The target is a peptidase S24/S26A/S26B/S26C domain-containing protein from Opitutae, possibly just one domain of it.

Target sequence: MQRRVWQYLGLVSVLLVSAAARDEADSWIRGVYTGESPRPVLATEPEAWQQASRIADHTPGAFVLVGTGRSMQPLYASGTIMVLRQLPYGQLKRGQTVLYRNQQNKIVAHVLVAKARDGWRARGLNNGIHDMEPVQSDNLVGVVIAAYKPVTRAPSGTLATLRRPKPRTEN

Starting minibinder sequence: SIMEEIKKVVPELGDEYLYILFKQWEKLIELGIYSDDNAEKVLEILKELKESPEDDKEEREKLIQELKKLMFEVEI

All structures and outcomes here are computed rather than measured, and each effect is judged at the predicted binding interface.

The first candidate makes two changes to the binder, Y17E and F72Y, and is predicted to be neutral. In helix 2, Y17 rests against the target's W49, whereas glutamate finds no lasting partner. In helix 4, the new tyrosine preserves the contact of F72 with target W49 and its backbone hydrogen bonding to V66, and also reaches L65. The changes may each be harmless or may offset one another. The starting design remains the baseline.

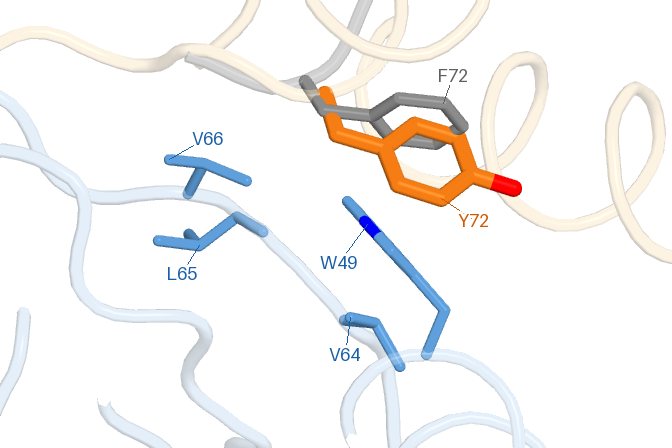
F72Y is shown with target W49, V64, L65 and V66, with the old side chain in gray, the new in orange and the target's residues in blue. The close-ups each come from a single predicted structure, whose polar contacts are dashed; the text follows the consensus of the predictions, so the two can differ.

Combining G32Y with E73V is expected to hurt. The binder's G32 lies in a loop and hydrogen-bonds through its backbone to target R101, while E73, in the binder's strand, lies against target V66 and T68. The candidate cannot be placed reliably on the target, so there are no new contacts to compare. Tyrosine might restrict a loop shape that glycine allows, but either change could be responsible, and neither is kept.

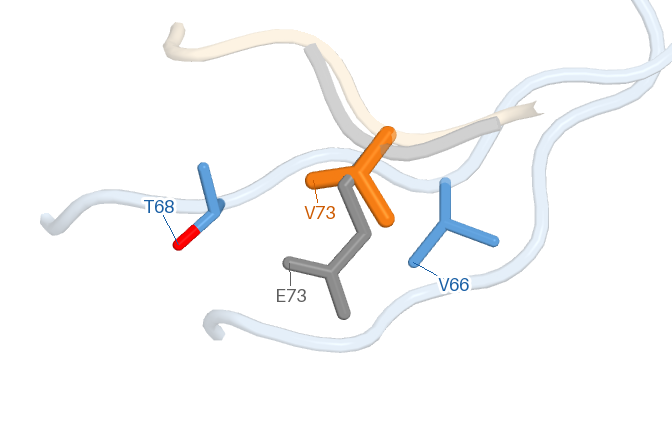
E73V is shown beside target V66 and T68.

Q24Y, in helix 2, brings a predicted gain. The glutamine touches target F63 and V64 and hydrogen-bonds to the V64 backbone. Tyrosine gives up that bond but keeps the packing, extends it to S53 and A56, and hydrogen-bonds to D57, including its backbone. A ring with a polar tip seems to suit this site, where a target helix meets a strand. This candidate becomes the baseline.

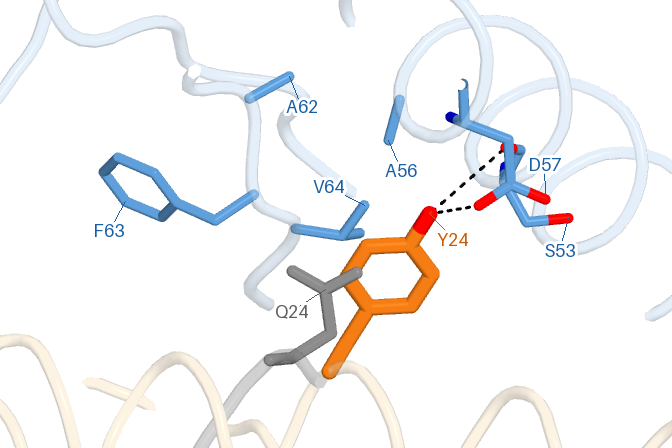
Q24Y is shown among target S53, A56, D57, F63 and V64.

I76Q, at the binder's C-terminus, is predicted to be strongly deleterious. Isoleucine sits against target G67, M82 and A109. Glutamine retains the backbone hydrogen bonds to T68 and S71 and touches G67 and T68, but loses M82 and A109. The likely cost in this pose is nonpolar packing given up with no new hydrogen bond in return. The change is discarded.

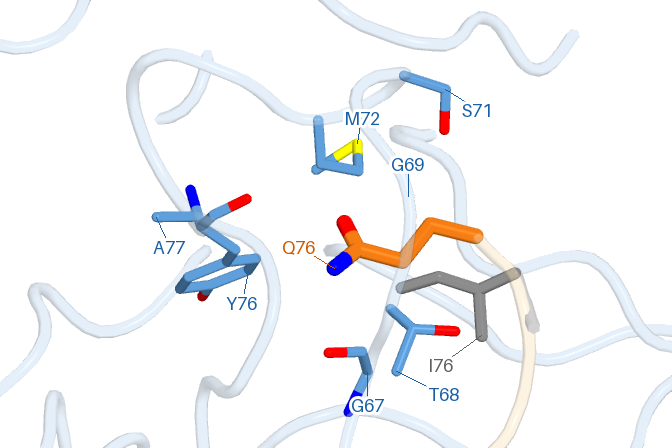
I76Q is shown with target G67, T68, S71, M72, Y76 and A77.

Y17F makes no appreciable difference to the score. Either ring leans from helix 2 onto the target's W49, which suggests that the hydroxyl contributes little. The baseline keeps its tyrosine.

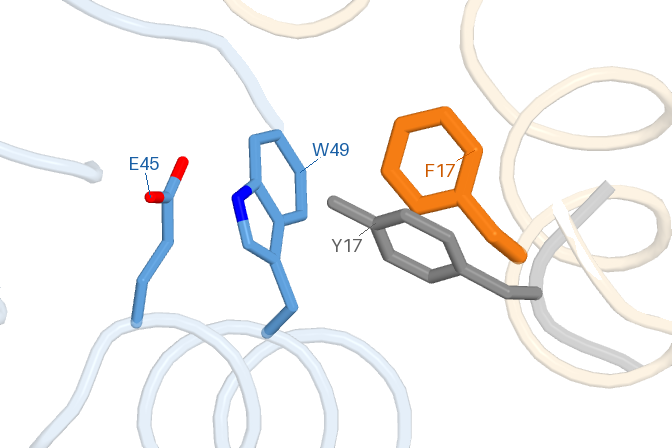
Y17F is shown near target E45 and W49.

With L28M, also in helix 2, the predicted effect is strongly negative. Leucine covers both F63 and L65 on a target strand. Methionine holds only F63, and the binder shifts, picking up contacts elsewhere that do not make up the loss. Both side chains are hydrophobic, so the branched shape of leucine is probably what fits here, and it stays.

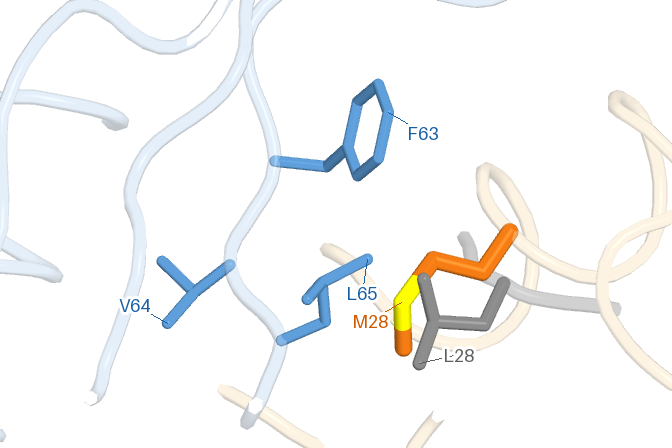
L28M is shown against target F63, V64 and L65.

The candidate carrying K23N and E66D is inferior by the score. In the baseline, K23 of helix 2 forms a salt bridge with target D57, and the shorter, uncharged asparagine has no steady contact. Binder position 66, in helix 4, stays clear of the target with either acid. The lost charge pair is the more apparent explanation, although the changes are not tested separately. Both are dropped.

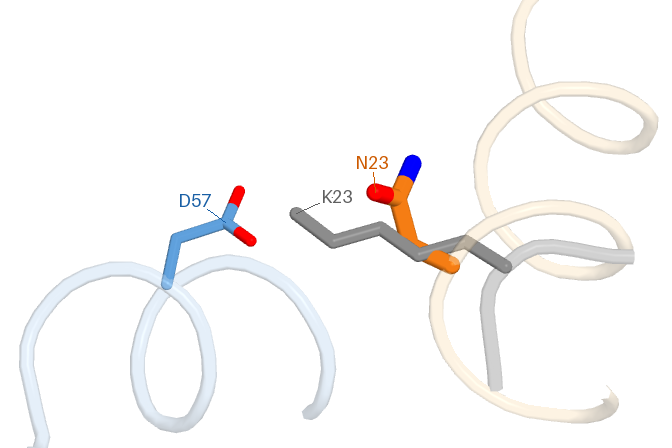
K23N is shown with target D57.

V74N together with E75Q gives a large predicted loss. The binder's V74 pairs its backbone with target V66 and T68 and sets its side chain against L65 and I107, while its neighbor E75 only grazes T68 and I107. No dependable bound arrangement emerges for the candidate. Asparagine is polar and less suited to strands than valine, making it a plausible cause, but E75Q may contribute. The baseline stands.

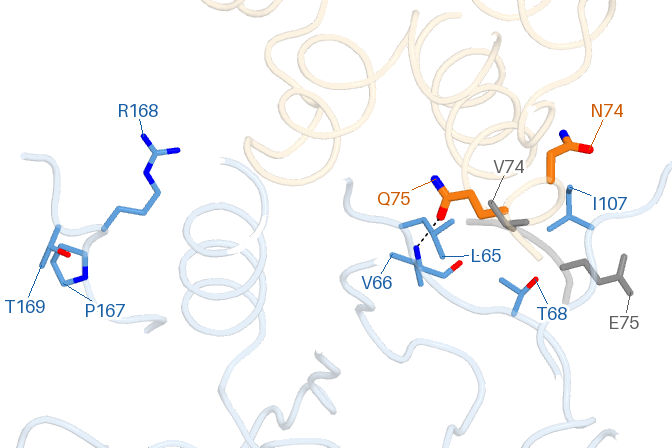
V74N and E75Q are shown with target L65, V66, T68, I107 and P167 to T169.

The pair L28E and I33F is expected to hurt badly. The binder's L28 lies on target F63 and L65, and I33, in the following loop, touches I107. Here too the predicted placement is uncertain. A charge on the hydrophobic patch would be costly, and a larger ring might crowd the loop, but these effects cannot be told apart. Neither change is adopted.

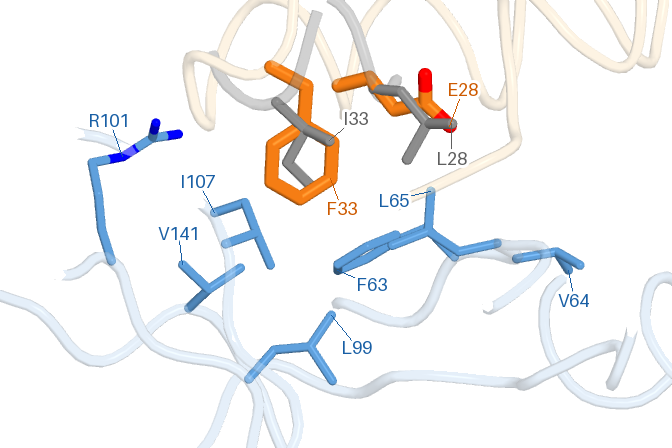
L28E and I33F are shown with target F63, L65, R101, I107 and V141.

V74I is predicted to be deleterious. In the binder's strand, isoleucine keeps the same contacts with target L65 and I107 and the same backbone pairing as valine. Farther away, the binder's Y24 loses touch with target F63. The local contacts do not explain the result, though the extra carbon may nudge a close-fitting strand. Valine is retained.

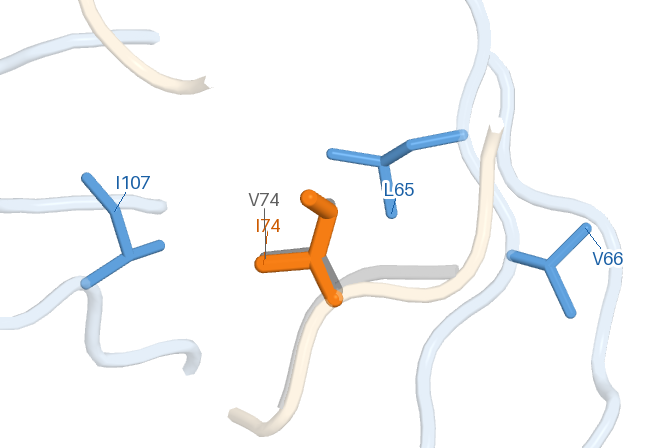
V74I is shown beside target L65, V66 and I107.

Shortening the next strand residue with E75D also has a negative predicted effect. Glutamate brushes target T68 and I107, and aspartate does the same while skimming G69. Such faint contacts offer no clear cause, but aspartate's lower preference for strands could matter. The change is set aside.

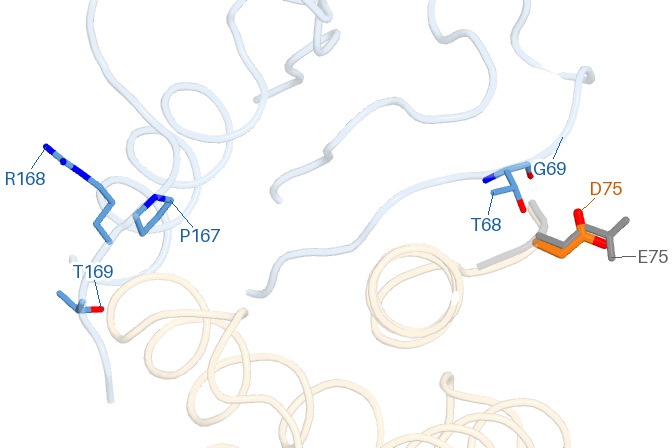
E75D is shown near target T68, G69 and P167 to T169.

K69S with E75S is far inferior by the score. Binder position 69, in helix 4, has no persistent target contact before or after, and S75 meets target T68 and I107 as lightly as glutamate does. The contacts leave this loss unexplained, and the baseline is unchanged.

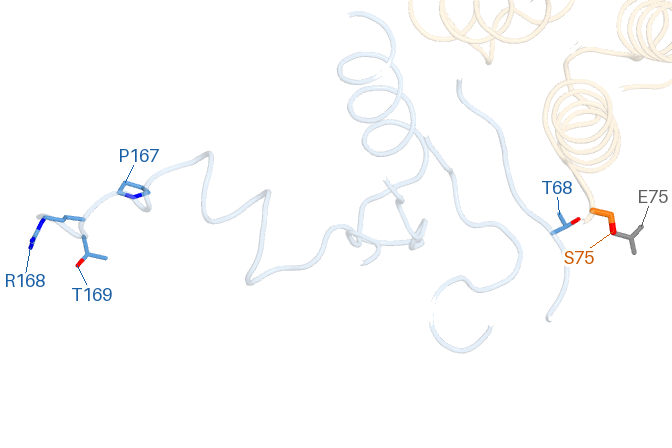
E75S is shown near target T68 and P167 to T169.

F72E produces a large predicted loss. At the end of helix 4, phenylalanine packs against target W49 and V66 and pairs with the V66 backbone. Glutamate still touches V66 but loses W49 and the backbone pairing, and the binder's E73 parts from V66 as well. Since tyrosine is tolerated here in the first candidate, an aromatic ring probably helps to seat the adjoining strand. F72 stays.

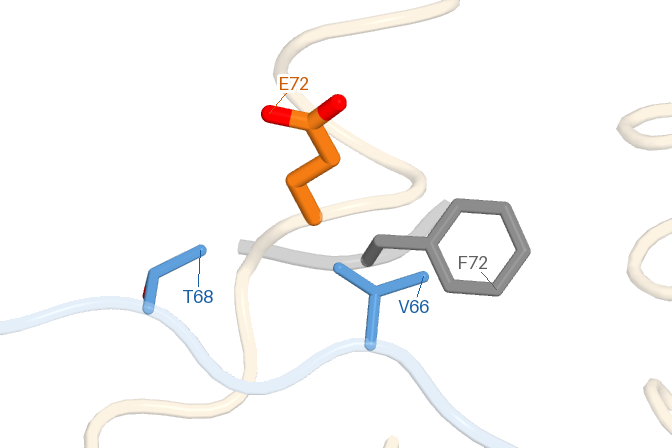
F72E is shown with target V66 and T68, the old binder laid onto the new pose.

Y24Q combined with L31M, both in helix 2, is predicted to be strongly beneficial. The restored glutamine covers less of the target than tyrosine, keeping S53 and a hydrogen bond to D57. L31 touches target F63 and hydrogen-bonds through its backbone to R101. Methionine loses that bond but spans G61, F63 and Q86. Nearby, the binder's K27 gains a salt bridge to target D57 and a hydrogen bond to the A56 backbone.

This candidate becomes the baseline. It differs from the starting design only by L31M and is far superior to it by the score, so methionine can be credited with that gain. Its long, flexible side chain may let the helix settle more favorably.

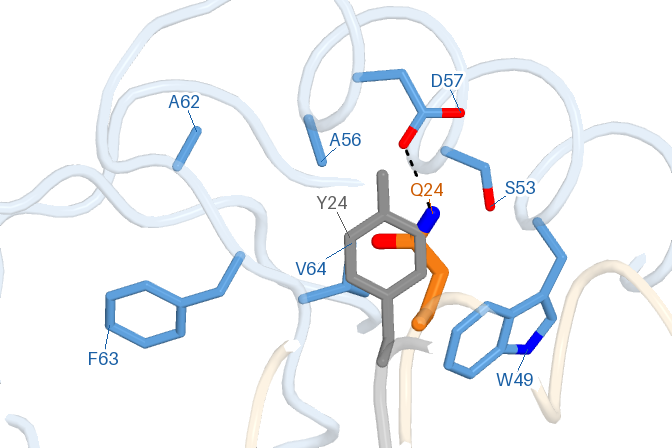
Y24Q is shown among target W49, S53, A56, D57, F63 and V64.

On this baseline, I76Q is predicted to be neutral. The terminal isoleucine now contacts target G67, M72 and A109. Glutamine again loses A109, but keeps G67, M72 and the backbone bonds, touches T68, and adds hydrogen bonds to the backbone of target Y76 and A77. These bonds, absent in the earlier I76Q candidate, may compensate for the lost packing, so the same change can fare differently in another context. It is not carried forward.

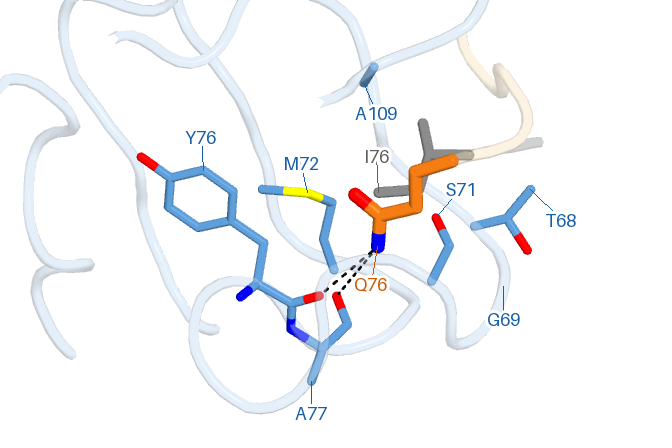
I76Q is shown with target T68, S71, M72, Y76, A77 and A109.

The best design overall is the starting binder with L31M, and its interface is predicted with confidence: SIMEEIKKVVPELGDEYLYILFKQWEKLIEMGIYSDDNAEKVLEILKELKESPEDDKEEREKLIQELKKLMFEVEI

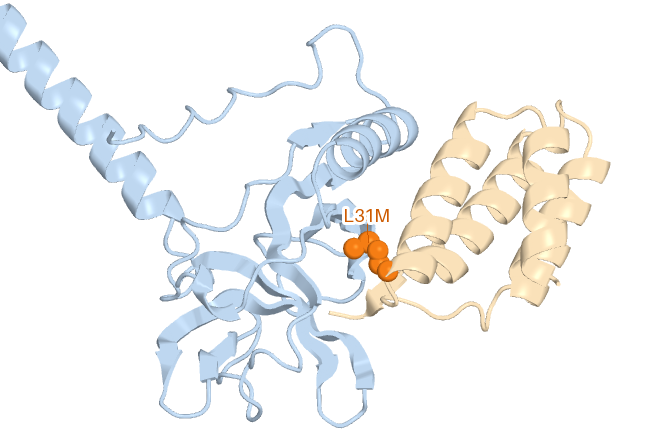
The final complex is shown with the target in pale blue, the binder in pale orange and the side chain that differs from the start as orange spheres.

Against this target, the predictions favor a helix laid over the hydrophobic patch at F63 and L65, together with a short strand paired to V66 and T68. On the binder's helix 2, they favor leucine at 28 and methionine at 31. Target D57 appears to want polar and positive partners, supplied in the best design by binder Q24 and K27, though tyrosine at 24 does better than glutamine when 31 is leucine. Target W49 is met by aromatic rings at binder positions 17 and 72, with 72 apparently the more demanding. Along the binder's strand, the predictions favor valine at 74 and glutamate at 75, and isoleucine at 76 is the safer choice across contexts.

They disfavor glutamate at binder position 72, and even conservative swaps such as L28M, V74I and E75D. The paired changes also give less certain grounds to avoid a charge at 28, a polar side chain at 74, bulky rings at 32 or 33, and removal of the lysine at 23.